Side-chain replacements in a nanobody designed against a PTS EIIB type-1 domain-containing protein

The target is a PTS EIIB type-1 domain-containing protein from Coriobacteriia.

Target sequence: MASIFERITEAFKSDDSEVVKEAVKAAATAGNILQAVGGKENVESVANCATRLRLTLKDTSKVDYAGCMAAGAIGIVKPEDEANGVHVVLGSDKVQNVTDAFKELL

Starting nanobody, numbered sequentially rather than by an antibody scheme: QVQLQESGGGLVQAGGSLRLSCVASGRISVIFAMVWFRQAPGKERKFVAAIVFDLTIYAESVKGRFTISRDNAKNTVHLQMNSLKPEDTAVYYCHSYDSRLDEDYWGKGTQVTVSS

Here is the predicted structure of the unmutated complex.
Amino acid sequence: MASIFERITEAFKSDDSEVVKEAVKAAATAGNILQAVGGKENVESVANCATRLRLTLKDTSKVDYAGCMAAGAIGIVKPEDEANGVHVVLGSDKVQNVTDAFKELL
Amino acid sequence: QVQLQESGGGLVQAGGSLRLSCVASGRISVIFAMVWFRQAPGKERKFVAAIVFDLTIYAESVKGRFTISRDNAKNTVHLQMNSLKPEDTAVYYCHSYDSRLDEDYWGKGTQVTVSS
């Protein structure tokens, strides 16, 4: 369970181009989403499910929906049963790496 | 389409300094992840440094000598290379990822030659 930055560092040492490429993509996507949701000072909690990055934000009005979509989000969900919950839909192929990177940027 | 252009390479004596720049142009307004790679003749391309948001990562061989930085207003990333050694001789490439298009981009490279 190495952090995304530990995996990035190991990937760069190995020069495995596909691993490096995936790590860079995940980090860039996470950084773009973090900015779009109001920065790390606006994030209370981070988790994921099979397809979604699940955030709790201090102020959901700061979410730049266009920015999330530009970062590669498939959609944004505001669940009715989670106050201040914002879920960024990423799909099963991206979500774990992006979530791991997002946690490292906090 | 994103285009990357490196500059700042040249010939320098060992112990000297160079500052590389990578300018991104096209349909991107902000670069969150930029990576410098280098490739010596007959060798594989190797990682040098990366800047991801506000995090910086360096290859062990350059740590303490090279500094990566970003100027978001100009969509430019810099690599300040100090205390250069002959083994730093290589073509230096910048690399970026456009998350909107899900595309990787590479510059054409800039030659750095360090003489002993």
């Amino acid at each position: 369970m190495a952090s995304i930055f530990e995996r990035i560092t190991e990937a760069f040492k190995s020069d495995d181009s596909e691993v490096v490429k995936e790590a860079v993509k995940a980090a860039a996507t996470a950084g773009n989403i973090l900015q779009a949701v109001g920065g790390k000072e606006n994030v209370e909690s981070v988790a994921n499910c099979a397809t979604r990055l699940r955030l709790t934000l201090k102020d959901t009005s700061k979410v730049d929906y266009a920015g999330c979509m530009a970062a590669g989000a498939i959609g944004i969900v505001k669940p009715e049963d989670e106050a201040n919950g914002v879920h960024v839909v990423l799909g099963s192929d991206k979500v774990q790496n992006v979530t791991d990177a997002f946690k490292e940027l906090l | 389409q994103v285009q990357l252009q490196e500059s700042g390479g040249g010939l320098v004596q060992a112990g000297g300094s160079l500052r590389l720049s990578c300018v991104a142009s096209g349909r991107i307004s902000v670069i969150f992840a930029m990576v410098w790679f280098r490739q010596a003749p007959g060798k594989e391309r190797k990682f040098v440094a990366a800047i991801v948001f506000d995090l910086t990562i360096y290859a062990e061989s350059v740590k303490g000598r090279f500094t990566i930085s970003r100027d978001n207003a100009k969509n430019t990333v810099h690599l300040q290379m100090n205390s250069l050694k002959p083994e730093d001789t290589a073509v230096y490439y910048c690399h970026s990822y456009d998350s909107r298009l899900d595309e990787d981009y590479w510059g054409k490279g800039t030659q750095v030659t360090v003489s002993s």

All structures and binding effects described here come from computation, not from experiment.

In step 1, Tyr97Glu/Arg100Tyr/Asp104Tyr in the binder's CDR3 is predicted to destabilize the complex. In the starting design, Tyr97 lies against target Lys25, Arg100 makes a backbone hydrogen bond with target Ala70, and Asp104 forms a salt bridge with target Lys21. The variant cannot be placed reliably, so its contacts are unknown, and the starting design remains the current lead.

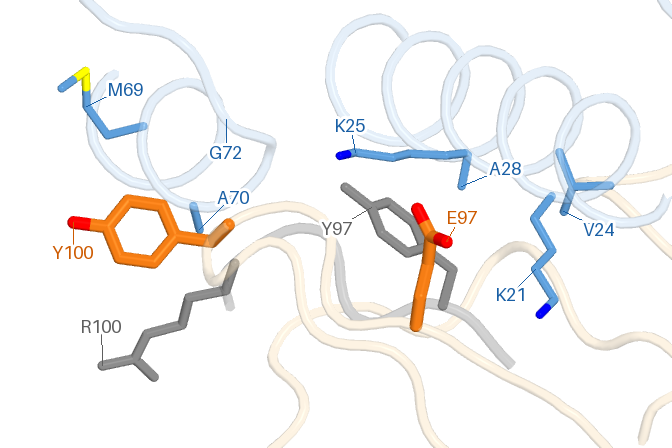
Tyr97Glu/Arg100Tyr near target Lys25 and Ala70, with old side chains in gray, new ones in orange and target residues in blue. Throughout, dashed lines are the polar contacts of just the one model drawn; the text goes by what most predictions agree on, which may be fewer bonds.

Step 2, Val52Ile/Ile57His in CDR2, gives a predicted gain. Val52 only grazed target Ala27, and Ile57 brushed target Phe5, Ile8 and Thr9. Both new side chains rest against target Phe5. Better coverage of that aromatic ring may outweigh the loss of the backbone bond from binder Arg100 to target Ala70. Both replacements enter the current lead.

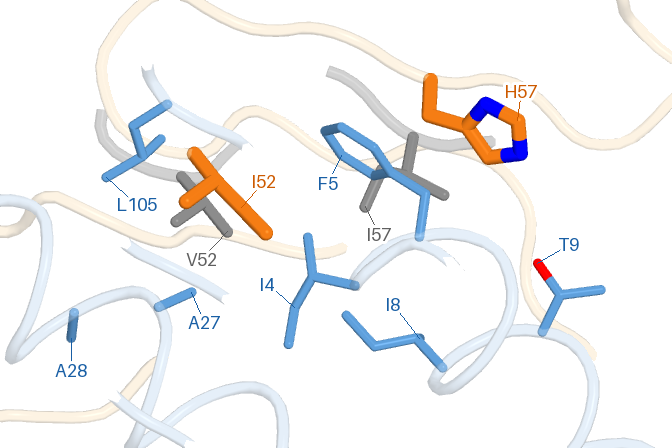
Val52Ile/Ile57His with target Phe5, Ile8, Thr9 and Ala27.

Leu55Val/Asp104Glu, in step 3, leaves predicted binding essentially unchanged and is not kept. The longer Glu104 reaches target Lys21 for a salt bridge that Asp104 does not hold in the current lead, and binder Val35 meets target Val24. However, the shorter Val55 loses touch with target Phe5, as does binder Ile52, so the effects may cancel.

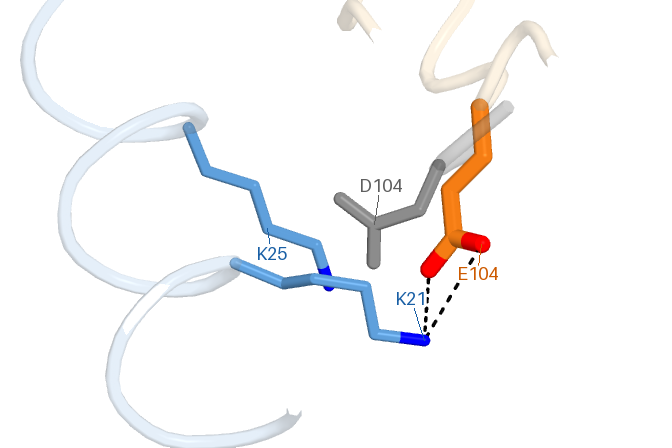
Asp104Glu beside target Lys21 and Lys25.

Step 4 introduces Ala33Val/Ser99Phe, with a large predicted loss. Ala33 in CDR1 sits against target Val24, while Ser99 in CDR3 touches target Thr29 and hydrogen-bonds to target Asn32. No dependable binding mode emerges for the variant. Both replacements add bulk at the interface and phenylalanine removes a hydroxyl, so either could contribute.

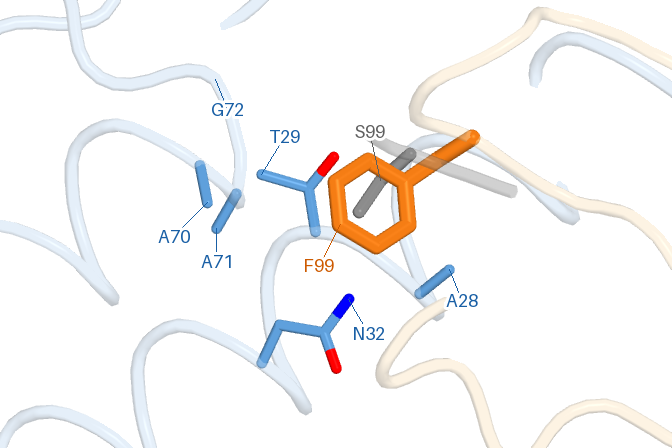
Ser99Phe among target Ala28, Thr29, Asn32 and Ala71.

In step 5, Val35Tyr/Thr56Met/Ser99Tyr is predicted to bind much worse. Binder Val35 was at the edge of target Val24, and Thr56 had no persistent contact. The variant's placement is uncertain. Tyrosine retains a hydroxyl at position 99 but carries it on a long ring, probably too far out to reproduce serine's bond to target Asn32.

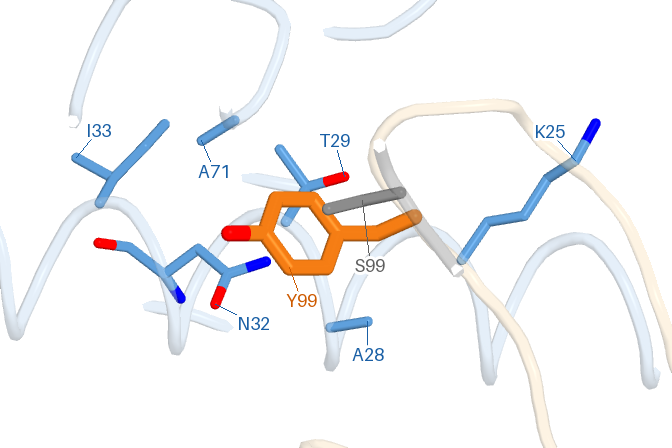
Ser99Tyr near target Ala28, Thr29 and Asn32, with the variant laid onto the earlier design's pose.

Ser99Glu/Arg100Tyr, in step 6, is predicted to destabilize the complex strongly. It replaces the CDR3 residues that meet target Thr29, Asn32 and Ala70, and the model no longer settles on a position for the binder. A carboxylate may be costly to bury at position 99, although Tyr100 could share the responsibility.

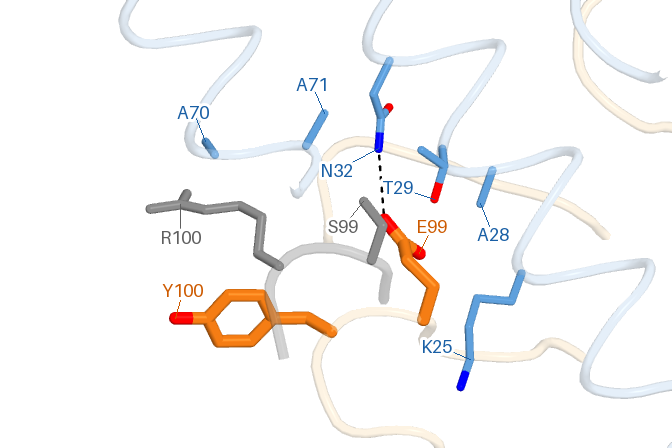
Ser99Glu/Arg100Tyr near target Thr29, Asn32, Ala70 and Ala71.

Step 7, Ile52Val/Asp54Glu/Ser99Asp, produces a large predicted loss. It shortens the side chain touching target Phe5, lengthens one with no lasting contact, and puts a charge in place of the hydroxyl bonded to target Asn32. Without a reliable structure the cause is unclear, but steps 4 to 7 all place a bulky or acidic residue at position 99.

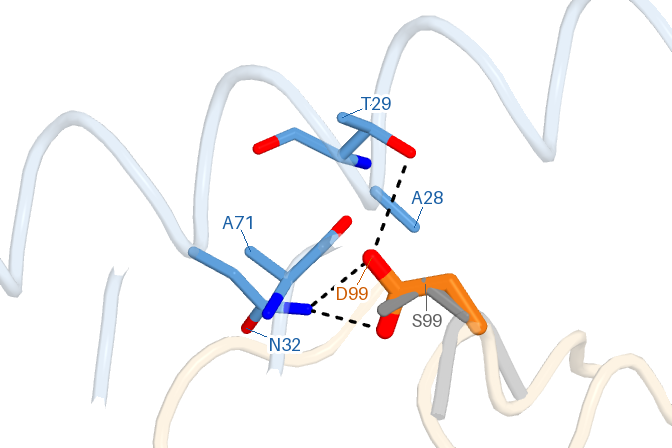
Ser99Asp with target Ala28, Thr29, Asn32 and Ala71.

In step 8, Ser99Thr is predicted to stabilize the complex greatly. Threonine preserves serine's contact with target Thr29 and hydrogen bond to target Asn32, while adding contacts with target Ala28 and Ala71 and a hydrogen bond to the Ala70 backbone. Binder Arg100 regains its backbone bond to Ala70, and framework Phe47 reaches target Asp15 and Ser17. As the only change, Thr99 accounts for the gain and joins the current lead. Its methyl group probably fills a small space between the alanines without displacing the hydroxyl.

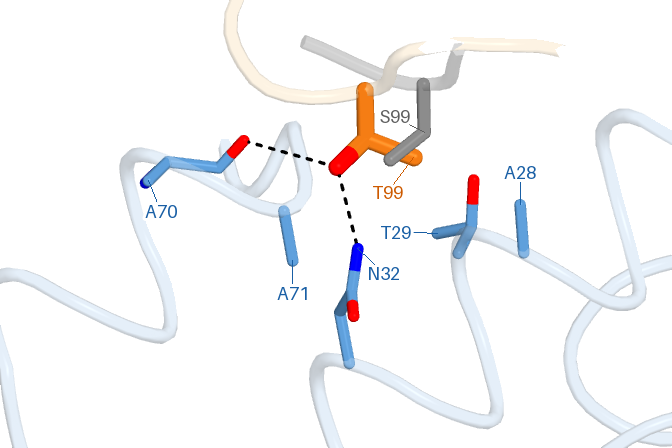
Ser99Thr amid target Ala28, Thr29, Asn32, Ala70 and Ala71.

Step 9 makes Tyr97Arg/Arg100Met, and the variant is predicted to bind far worse. Tyr97 lay along target Lys25, and Arg100 was bonded through its backbone to target Ala70. The new arrangement is unresolved. Methionine can in principle make the same backbone bond, whereas Arg97 would bring a positive charge next to the lysine, a plausible source of the loss.

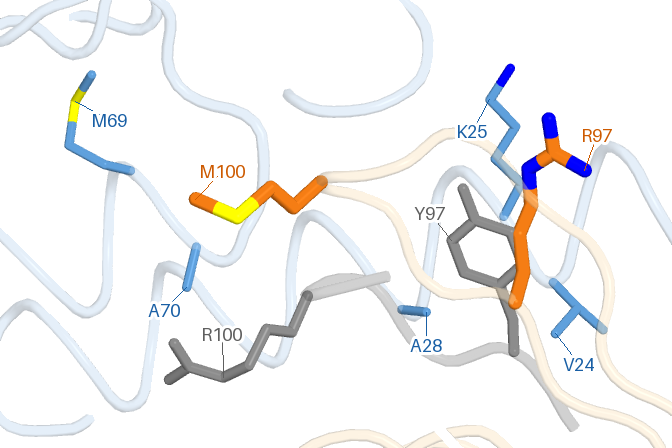
Tyr97Arg/Arg100Met near target Lys25 and Ala70.

Phe32Ser/Ala33Tyr in CDR1, at step 10, results in a predicted loss. Binder Phe32 covered target Ala28, Gly31, Asn32 and Gln35. Serine keeps Gly31 and Asn32 and hydrogen-bonds to the latter, while Tyr33 extends from target Val24 to Ala28. The binder shifts, with Phe47 leaving target Phe12 and Asp15 and Val35 leaving target Val20. New contacts elsewhere, including binder Phe37 with target Phe12, apparently fail to compensate.

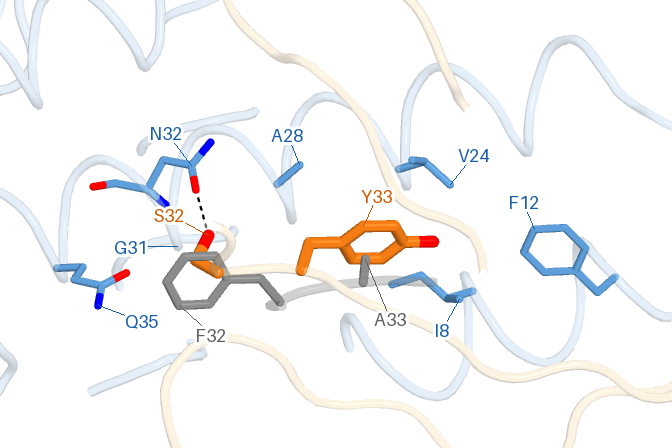
Phe32Ser/Ala33Tyr with target Val24, Ala28, Gly31, Asn32 and Gln35.

In step 11, Phe32Asn/Ala33Thr/Arg100Glu is predicted to bind better. The binder's new Asn32 merely skims target Gln35, Thr33 contacts target Ala28 instead of Val24, and Glu100 rests on target Ala70 while preserving the backbone bond. The binder moves here too: Val35 meets target Val24, Phe37 takes over target Val20, and Phe47 forms a backbone bond with target Asp15. Binder Phe47 leaves target Ser17, and Phe53 leaves target Phe5. The ring at position 32 appears dispensable in this combination, though the gain cannot be assigned to one replacement. All three are carried forward.

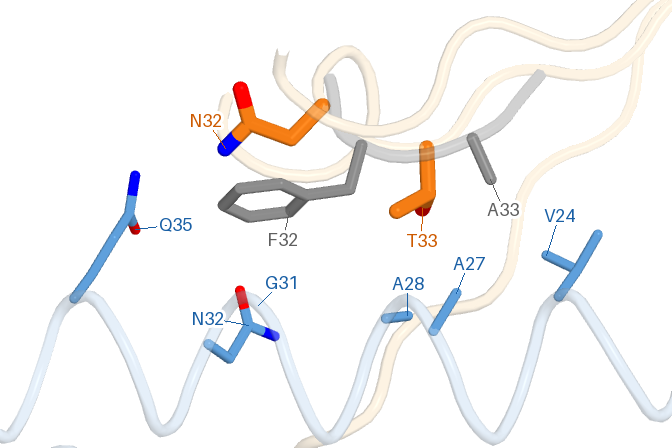
Phe32Asn/Ala33Thr with target Val24, Ala28, Asn32 and Gln35.

Step 12, Ile28Asn/Glu103Lys, has no appreciable predicted effect and is not retained. Neither binder position engages the target before or after, which probably explains why a polar substitution in CDR1 and a charge reversal in CDR3 are tolerated.

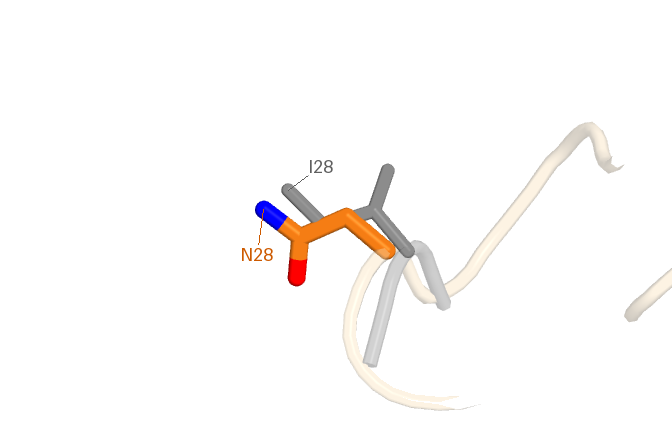
Ile28Asn, with no target residue close enough to be drawn.

With Asp54Ser/Tyr97Arg, step 13 is predicted to destabilize the complex. In the current lead, Asp54 forms a salt bridge with target Lys40, whereas serine only brushes target Leu105. Arg97 still lies against target Lys25, but now sets like charges close together. Either the missing bridge or the repulsion could explain the loss.

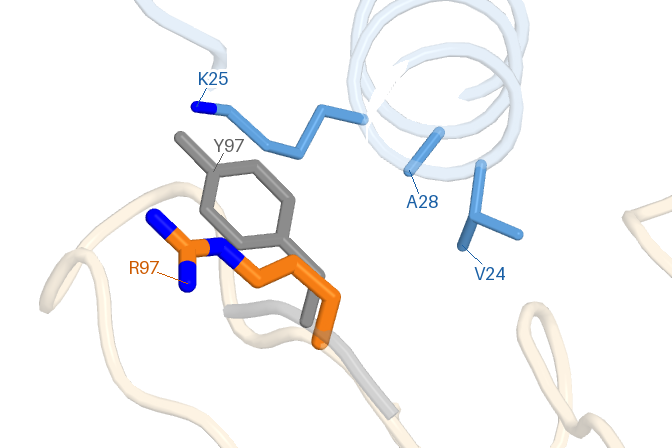
Tyr97Arg beside target Val24, Lys25 and Ala28.

Asp104Glu alone, in step 14, is predicted to be neutral and is not adopted. Aspartate hardly reaches target Lys21 and Lys25, while glutamate forms a salt bridge with Lys21. Binder Thr99 gains contact with target Thr29, but Lys46 and Phe47 lose their hold on target Asp15. One interaction seems to be traded for another.

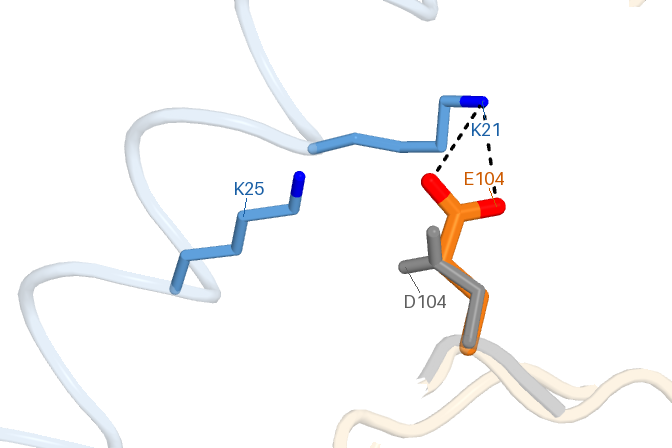
Asp104Glu near target Lys21 and Lys25.

Step 15, Thr99Ala/Glu100His, brings a predicted loss. Alanine cannot make threonine's hydrogen bonds to target Asn32 and Ala70, and it barely reaches target Ala28 and Ala71. His100 still touches Ala70 and bonds to its backbone, though no longer backbone to backbone. An underfilled site at position 99 is the likelier cause, in keeping with step 8.

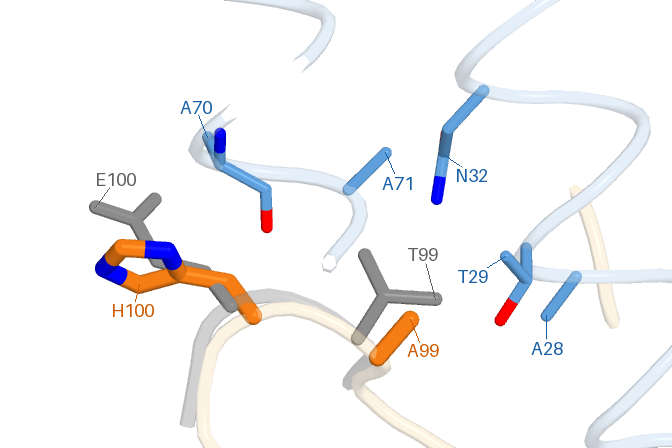
Thr99Ala/Glu100His with target Ala28, Asn32, Ala70 and Ala71.

In step 16, Phe53Leu/Tyr97Asp is predicted to bind much worse. Phe53 spans target Gly31, Asn32 and Gln35, whereas leucine contacts Gly31 and Leu34. Asp97 stays against target Lys25 without forming a salt bridge. Binder Asn32 gains hydrogen bonds to target Asn32 and Gln35, but Lys46 and Phe47 lose contacts with target Asp15. The broad faces of the two aromatic rings may suit these surfaces better than smaller side chains do.

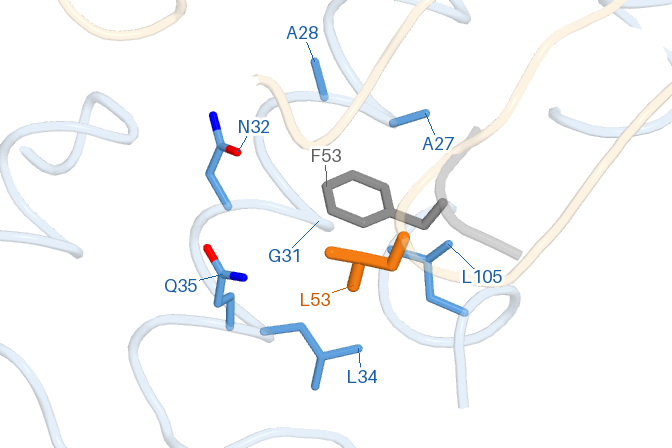
Phe53Leu beside target Gly31, Asn32, Leu34 and Gln35.

Thr33Asn/Phe53Tyr/Tyr97Arg, in step 17, gives a large predicted loss. Asn33 retains the contact with target Ala28, and Tyr53 gives up target Gln35 while hydrogen-bonding to target Asn32. Arg97 again places its charge beside target Lys25, and binder Lys46 and Phe47 lose their bonds to target Asp15. The added hydrogen bonding evidently does not offset these changes.

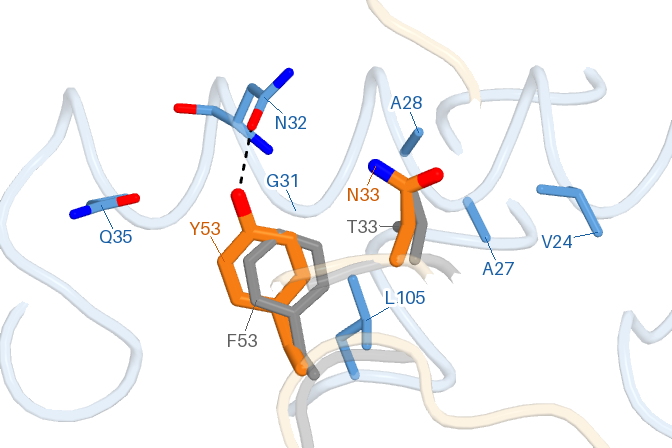
Thr33Asn/Phe53Tyr with target Ala28, Gly31, Asn32 and Gln35.

Step 18 makes Asp54Ser alone, with no clear change in predicted binding, and the current lead stands. The salt bridge to target Lys40 gives way to a glancing contact with target Leu105. That bridge therefore appears to contribute little, which points to Tyr97Arg as the source of the loss in step 13.

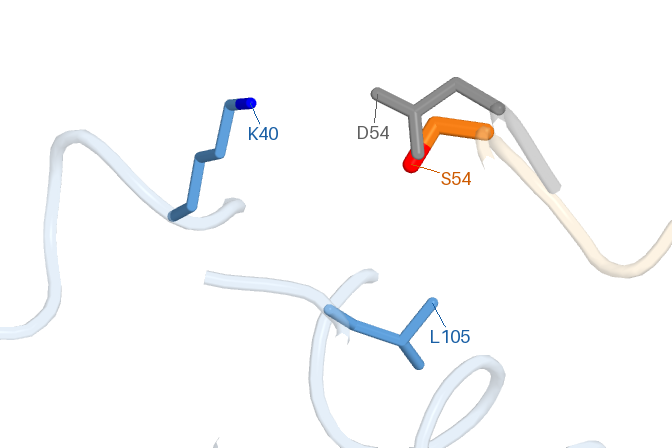
Asp54Ser near target Lys40 and Leu105.

In step 19, Ser29Ala/Thr56Ile is predicted to stabilize the complex, and both replacements are kept. Neither position, in CDR1 and CDR2 respectively, maintains contact with the target before or after. Elsewhere, binder Ile52 meets target Val24, Phe37 leaves target Val20, and Lys46 exchanges its salt bridge with target Asp15 for a bond to that residue's backbone. The contacts do not readily explain the gain.

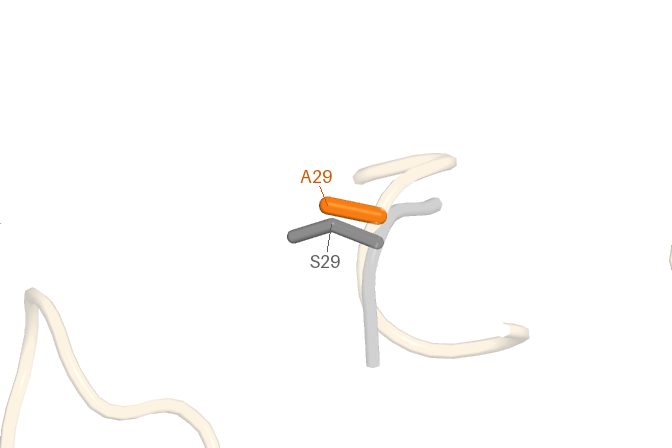
Ser29Ala, with no target residue near enough to be shown.

The best design overall is that of step 19, which has a confidently modelled interface and is predicted to bind far better than the starting nanobody. It carries Ser29Ala/Phe32Asn/Ala33Thr/Val52Ile/Thr56Ile/Ile57His/Ser99Thr/Arg100Glu.

Final sequence: QVQLQESGGGLVQAGGSLRLSCVASGRIAVINTMVWFRQAPGKERKFVAAIIFDLIHYAESVKGRFTISRDNAKNTVHLQMNSLKPEDTAVYYCHSYDTELDEDYWGKGTQVTVSS

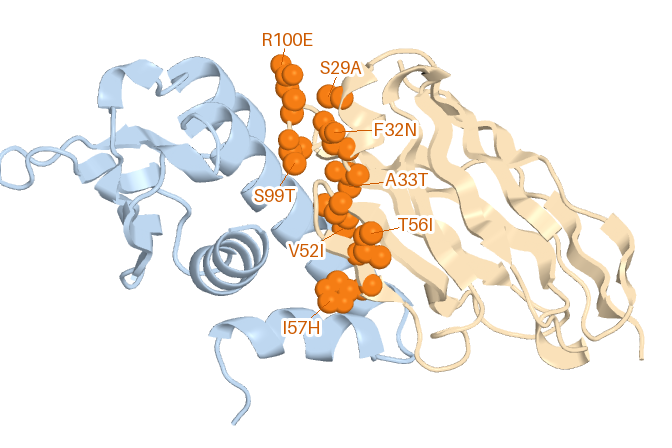
The whole final complex, with the target in pale blue, the binder in pale orange and side chains that differ from the start as orange spheres.

Against this target, the predictions most clearly favor a small, hydroxyl-bearing side chain at binder position 99. Threonine fits between target Ala28 and Ala71 and hydrogen-bonds to Asn32 and the Ala70 backbone. Position 100 appears to contribute mainly through its own backbone bond to Ala70. The predictions also favor keeping Tyr97 against target Lys25 and Phe53 across target Ala28, Gly31, Asn32 and Gln35, although these positions were only changed in combination with others.

The rest of the modelled interface is largely nonpolar contact. Compact binder Thr33, Val35 and Ile52 cover target Val24, Ala27 and Ala28, and Leu55 meets target Glu104 and Leu105. The rings of binder His57 and Phe47 lie against target Phe12, with framework Phe37 and Trp106 reaching target Ser17 and Lys21 and binder Lys46 bonding to the backbone of target Asp15.

The predictions argue against aromatic or acidic residues, or alanine, at position 99, against either charge at position 97, and against a bulky ring at position 33, since each appears only in variants expected to bind worse. They give little weight to salt bridges from positions 54 and 104, and favor close shape matching with well-placed hydrogen bonds over additional charge pairs.